The target is a bacterial corrinoid adenosyltransferase, with the sequence: METNNIIKITKASRMKITTKKGDTGRTSLLDKNKLVAKTDLRKVINGTLDEVNSVLGLARASCPMTSFQRLILRVQEELFMIGSEVAASPDDVAKVKNRISARHVRRLENGMNSIEKRMPMPENFVVPGTTQVSAMLDIARTFVRRAERSAVEARNSGIITSTHLMKYFNRLSDYLFTLARYYEFVSSGKAEWPPPRKW

The starting design is a 78-residue minibinder: SIRKIKYLIHEIKDIIKEIAELMAEYQGAVDASQSSDGSDPDLIQSIEKELKSTIEDLIKAMNELIEAMKELIELLKQ

Here is the predicted structure of the unmutated complex.
């Protein structure tokens, strides 16, 4: 009696592909599985953004230069905006009031362009670790690249529809690379990055 | 040192450019709200908050520049 209801719930939550009667159940399971997958992607993105933000916080706390602290904090604030935007369900129609826009993307682009005018950019591989602060920025960069991969999946599944948000993810890893190199340049006064050792 | 003053000046120039862009965006949002077709009071409030924060950053950077210049003047007295 009650066992059939429990079994049906269990079957409905795990079924996708298996039977002809499952056309209706398969449609329901597909819709349910799509919702669960979309929720998981939001959680993955926001978890990765928390990791980026934490490493940036460590970099900012370790950095003796207030100009770099301000630049890092601005990114951290924008990551909170992204987290809120990603967490908003399209089905709730609740709109996030502060969203990433063209000006936030331009700030990253203008910052990189401004730095490139002040120092030569490295032309070869850079081995992270020249300073603690720049190493932390390089760690944050790798987490941003992971978040970007998840954001591409979220865009492809309809969770993320903002082109500005996708551009921001794309630009942010390059921005953090540029900022790490700029910190090294300002700290040493030299644009020198030793080549990788031979294998 | 002179390198610190140089980098503070670069930072201040960058902040001034950002303020100019925020002011232009603010004006565009206000113009749209007057036409009632593009009113977005949440956007206007967001730009105002960011503009205030950016002006505060400018003031902080200017104060740091002043202190760096005082340090340079003291060195030049030697």
């Amino acid at each position: 009696m009650e066992t059939n209801n429990i079994i049906k719930i269990t079957k409905a939550s795990r079924m996708k592909i298996t039977t002809k009667k499952g056309d209706t159940g398969r449609t329901s399971l597909l819709d349910k599985n799509k919702l669960v997958a979309k929720t998981d992607l939001r959680k993955v993105i926001n978890g990765t953004l928390d990791e980026v933000n934490s490493v940036l916080g460590l970099a900012r706390a370790s950095c003796p230069m207030t100009s770099f602290q301000r630049l890092i904090l601005r990114v951290q604030e924008e990551l909170f905006m992204i987290g809120s935007e990603v967490a908003a369900s399209p089905d709730d129609v609740a709109k996030v009031k502060n969203r990433i826009s063209a000006r936030h993307v331009r700030r990253l682009e203008n910052g990189m362009n401004s730095i490139e005018k002040r120092m030569p950019m490295p032309e070869n591989f850079v081995v992270p670790g020249t300073t603690q602060v720049s190493a932390m920025l390089d760690i944050a960069r790798t987490f941003v690249r992971r978040a970007e991969r998840s954001a591409v999946e979220a865009r492809n599944s309809g969770i993320i529809t903002s082109t500005h948000l996708m551009k921001y993810f794309n630009r942010l890893s390059d921005y953090l690379f540029t900022l790490a190199r700029y910190y090294e340049f300002v700290s040493s006064g030299k644009a020198e990055w030793p080549p990788p050792r031979k294998w | 040192s002179i390198r610190k003053i140089k980098y503070l000046i670069h930072e201040i120039k960058d902040i001034i450019k950002e303020i100019a862009e925020l002011m232009a965006e603010y004006q565009g949002a206000v113009d749209a709200s007057q036409s009632s077709d593009g009113s977005d009071p949440d956007l206007i409030q967001s730009i105002e908050k960011e503009l205030k924060s950016t002006i505060e950053d400018l003031i902080k950077a200017m104060n740091e520049l002043i202190e760096a210049m005082k340090e340079l003047i003291e060195l030049l007295k030697q």

The site is largely helical and rich in arginine. Binder helix 1 runs from the target's F185 and V186 past R118 and R107 to R103, while helix 2 runs from K97 past R74 and R70 to T66. Residues named here up to position 64 are the binder's, and higher numbers are the target's. All structures and binding effects described are computed, not measured. Each design is compared with its parent, the best design up to that point.

## Design 1: R3N, Y7D, D14N

In helix 1, R3 grazes the target near V186, Y7 rests on F185 and V186, and D14 bonds to S114 and R118. Binding under these mutations is predicted to be severely impaired, and no reliable pose emerges. Losing an aromatic contact and a salt bridge together may be responsible.

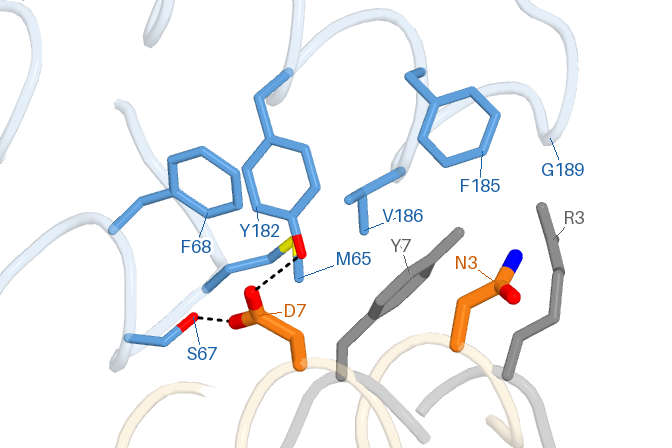
Y7D and R3N near target F185, V186 and G189, with old side chains gray, new ones orange and target residues blue. These views use one predicted model apiece and draw its polar contacts as dashes; the description keeps to bonds found in a majority of the models.

## Design 2: R3N, E11Q, A61Y

R3N now accompanies mutations of E11, which forms a salt bridge with R70, and A61 in helix 2, which brushes it. Swapped into the parent, the set sharply weakens predicted binding and leaves the pose uncertain. Tyrosine may crowd R70 just as its acidic partner disappears.

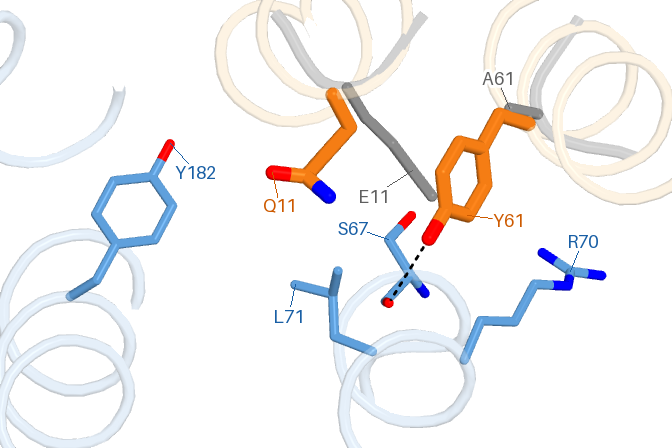
E11Q and A61Y near target S67 and R70.

## Design 3: E25W, D57E, A61P

E25 pairs with target R103, D57 pairs with R74, and A61 lies beside R70. The prediction is much worse, with no dependable placement. Proline probably disrupts helix 2, although the other mutations may contribute.

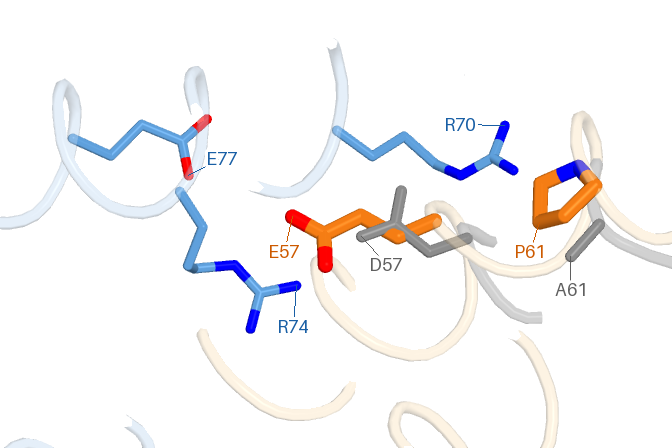
D57E and A61P near target R70 and R74, laid onto the parent's pose.

## Design 4: Y7N, E11R, I47V

Y7 covers F185 and V186, E11 meets S67 and R70, and I47 just reaches R103. The model records a large regression and cannot settle on a pose. As in design 1, a small polar residue replaces the ring at position 7, a plausible shared cause.

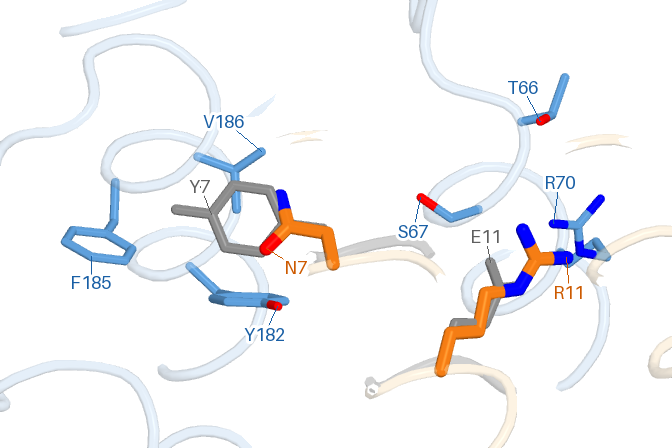
Y7N and E11R near target R70, F185 and V186, laid onto the parent's pose.

## Design 5: R3V

R3 makes only glancing contact with V186, S188 and G189. Predicted binding under R3V is essentially preserved, and the parent stays. Valine still grazes V186, and contacts around R103 rearrange. The arginine seems to contribute little at this stage.

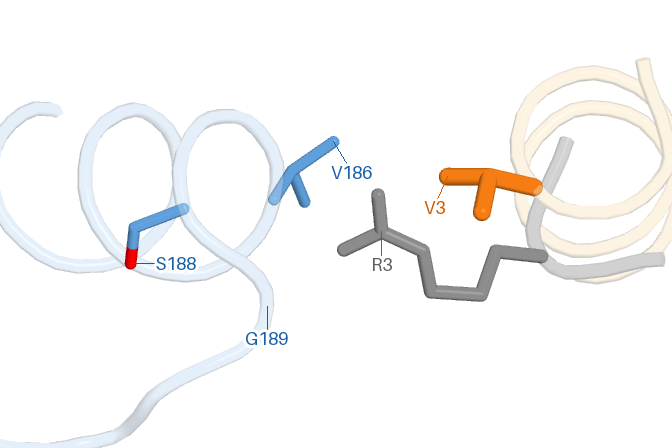
R3V near target V186, S188 and G189.

## Design 6: K4V

K4, in helix 1, has no lasting target contact. Placed in the parent, K4V boosts predicted binding and is carried forward. Valine also stays clear of the target. Binder S46 and E50 gain contacts with R103, and E64 with T66, but the neutral R3V shows the same gains, so the contacts do not explain the improvement.

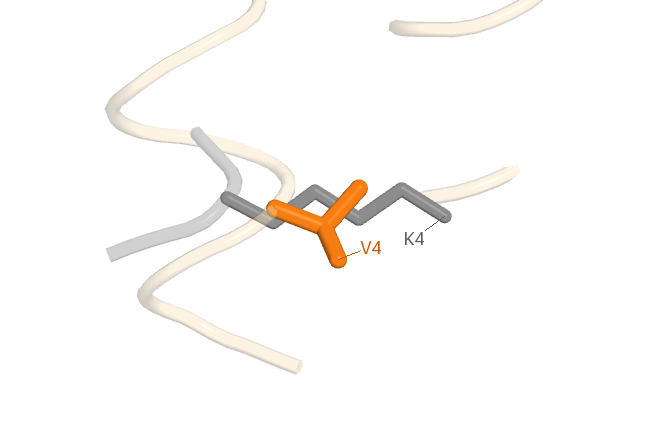
K4V, with no target residue close enough to draw.

## Design 7: D14Q, D42F

D14 forms a hydrogen bond with S114 and a salt bridge with R118, while D42 in helix 2 skims K97. The computed result is far worse, without a trustworthy pose. Both designs that neutralize D14 fare badly, suggesting that its charge matters, though neither changes it alone.

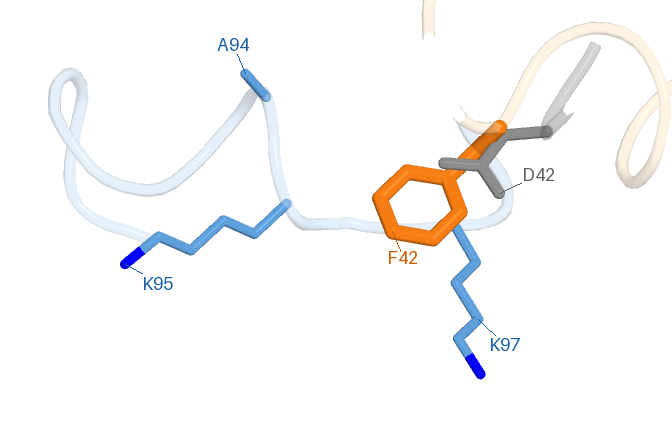
D42F near target A94, K95 and K97.

## Design 8: T54Y, E64T

In helix 2, T54 hydrogen-bonds to R74, and E64 bonds to T66 and R70. The pair is a predicted regression from the parent. Y54 merely lies against R74, T64 hardly reaches T66, and binder E50 loses its bond to H104. Packing apparently fails to replace these polar interactions.

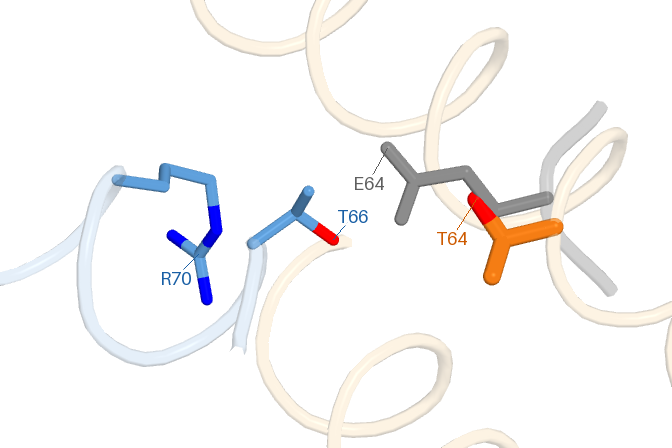
E64T near target T66 and R70.

## Design 9: E50D, E64D

E50 bonds to R103 and H104 but sits near the target's acidic E78. E64 engages T66 and R70. Binding under the two mutations is predicted to improve, and both are kept. The shorter aspartates retain the hydrogen bonds and salt bridges, and D50 avoids the close approach to E78, which probably relieves repulsion. Binder E21 also gains a salt bridge with R106.

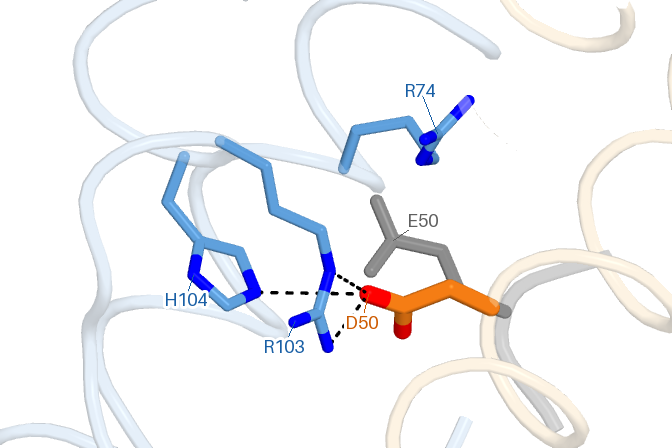
E50D near target R74, R103 and H104.

## Design 10: H10A, E21L

In helix 1, H10 contacts R118 through packing and a backbone hydrogen bond, and E21 bonds to R106 and N110. Introduced into the parent, the mutations strengthen modelled binding and are retained. A10 keeps both kinds of contact, so the histidine ring appears unnecessary. L21 gives up the polar bonds and only brushes N110. Both new residues favor helices, which may help where the contacts offer no clear explanation.

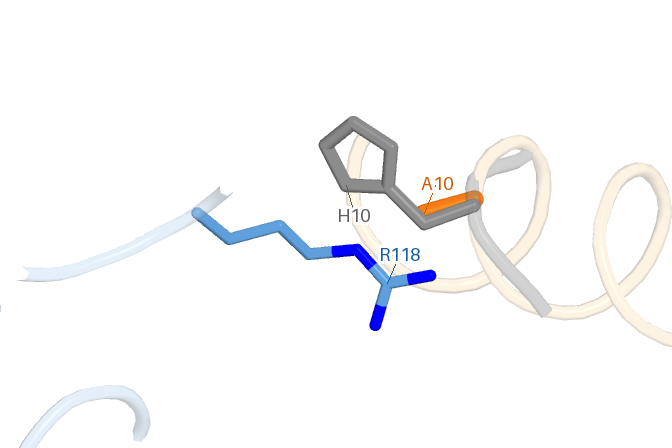
H10A beside target R118.

## Design 11: T54Y, A61E

T54 hydrogen-bonds to R74, and A61 lightly contacts R70. In a word, the prediction is worse. Y54 lies on R74 and R107. E61 bonds to S67 and R70, but binder E11 loses those same partners, so the new acid may simply displace the old. Both designs with T54Y lose the threonine's hydrogen bond, a possible common cost.

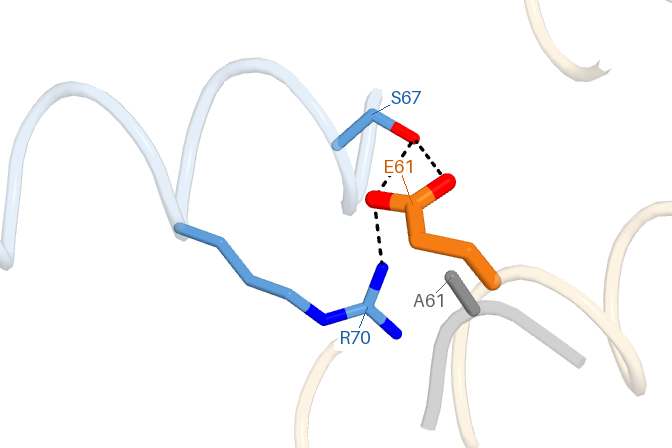
A61E near target S67 and R70.

## Design 12: L21T, E25D

L21 brushes N110, while E25 rests on R103 and pairs with R106. The model shows essentially no change, and the parent stands. T21 settles against R106, and D25 keeps the salt bridge without the R103 contact. Either length of acid seems able to serve R106.

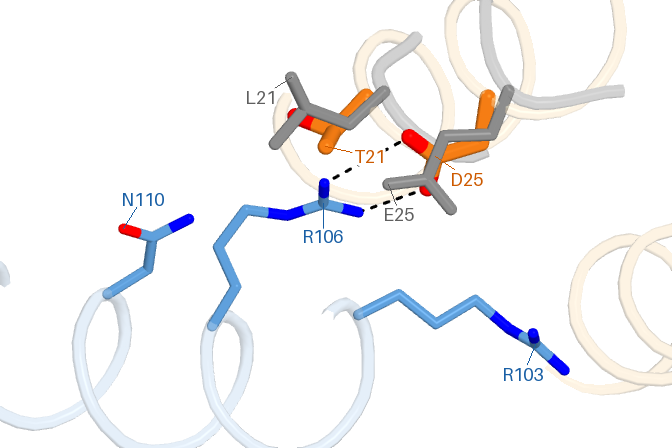
E25D and L21T near target R103, R106 and N110.

## Design 13: E25D, S46G

E25D returns with a mutation of S46, which hydrogen-bonds to N98 and R103 from helix 2. Predicted binding is improved, and this design becomes the parent. D25 again pairs with R106, and G46 keeps only the backbone bond to R103. Given design 12, glycine is the likelier contributor, perhaps by allowing a closer approach, but it is never tested alone.

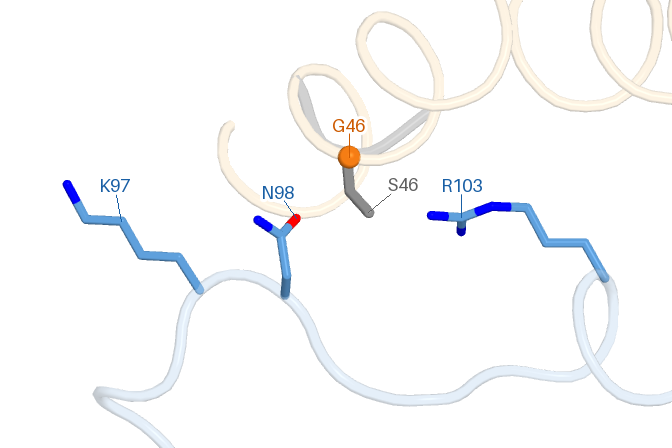
S46G near target K97, N98 and R103.

## Design 14: Y7F, E11R, K60L

Y7 rests on V186, E11 bonds to S67 and R70, and K60 in helix 2 grazes R70. Together the mutations boost predicted binding, and all are carried forward. F7 nestles among S67, F68, Y182 and V186, a largely hydrophobic patch that plausibly suits a ring without a hydroxyl. R11 lies on L71, and L60 on R70, whose salt bridges shift from binder positions 11 and 64 to D57. E11R is thus tolerated here, which casts further suspicion on Y7N in design 4.

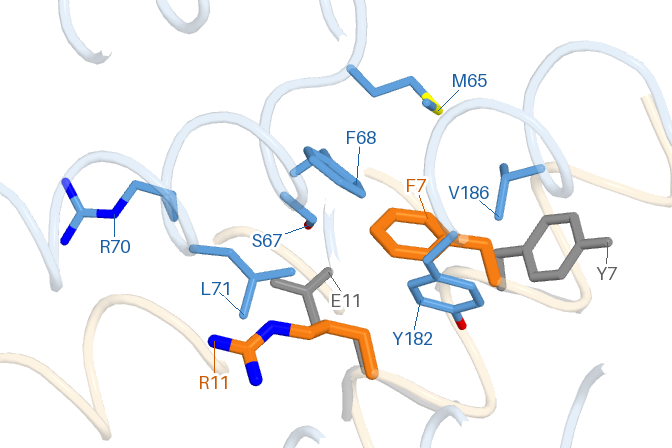
Y7F and E11R near target F68, L71, Y182 and V186.

## Design 15: G28K

G28, in helix 1, makes no persistent target contact. The predicted effect is neutral, and the mutation is not adopted. Lysine finds no steady partner either, consistent with a position outside the interface.

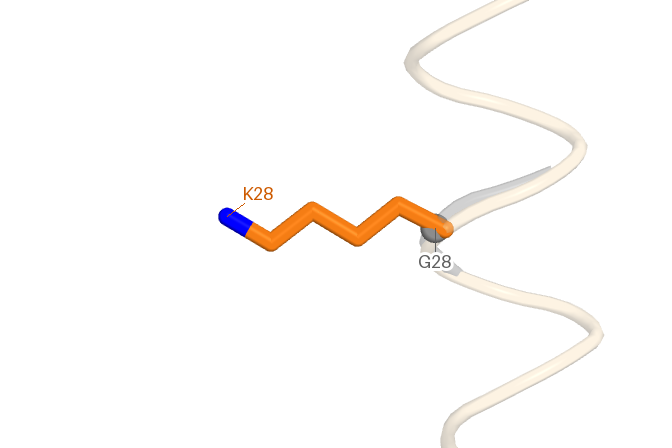
G28K, with no target residue within drawing range.

## Design 16: F7W, D25Y

F7 occupies the patch around F68 and Y182, and D25 pairs with R106. The computed outcome is a large regression. W7 additionally reaches M65 and hydrogen-bonds to Y182, while Y25 lies on R103 and hydrogen-bonds to R106. However, the salt bridges from position 25 to R106 and from E18 to R74 vanish. Lost charge pairing or excess bulk may outweigh the added contact.

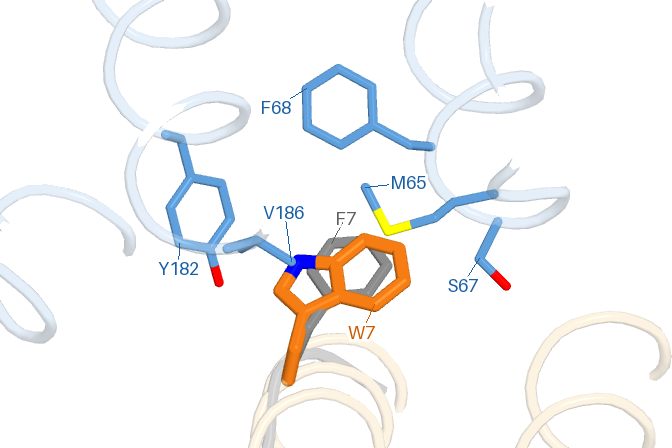
F7W near target M65, F68, Y182 and V186.

## Design 17: D42L, K49R, S53I

Along helix 2, D42 rests on K97, K49 skims N98, and S53 skims R70 and R74. Binding is predicted to be about the same, so the parent remains. L42 meets K95 and K97, R49 makes only light contacts, and I53 lies against R74. Extra packing on these flexible, charged side chains appears to add little.

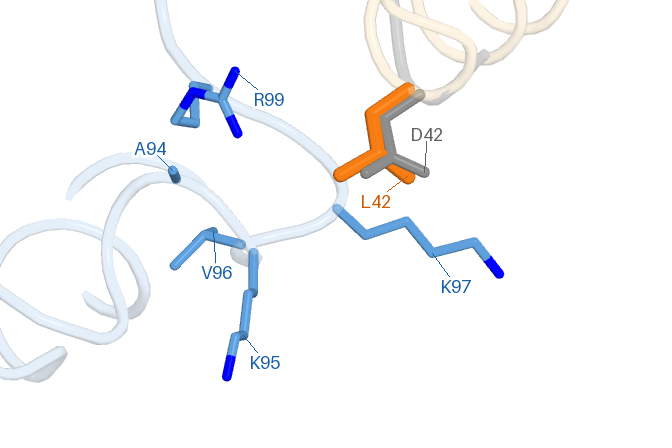
D42L near target K95 and K97.

## What the predictions favor

Design 14 is the best overall, with a confidently modelled interface and far better predicted binding than the start. It carries K4V, Y7F, H10A, E11R, E21L, E25D, S46G, E50D, K60L and E64D.

Its sequence is: SIRVIKFLIARIKDIIKEIALLMADYQGAVDASQSSDGSDPDLIQGIEKDLKSTIEDLILAMNDLIEAMKELIELLKQ

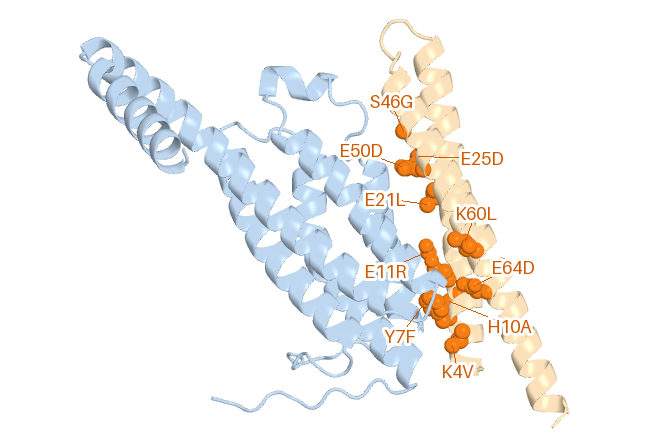
The final complex, with the target pale blue, the binder pale orange and side chains that differ from the start as orange spheres.

The predictions favor acids facing the target's arginines: binder D14 at R118, E18 at R74, D25 at R106, D50 at R103 and D57 at R70 and R74. The short aspartate suits position 50, near the target's E78. Position 7 favors phenylalanine against F68, Y182 and V186, supported by R11 on L71 and L60 on R70. Small residues suit positions 10 and 46, while T54 and D64 supply hydrogen bonds to R74 and S67.

Most of these preferences are inferred from combined mutations. With that caution, the predictions argue against small polar residues at position 7, neutralizing D14, large aromatics at 25 or 54, and proline within helix 2. More contact alone does not reliably improve predicted binding, particularly when it costs a salt bridge or hydrogen bond.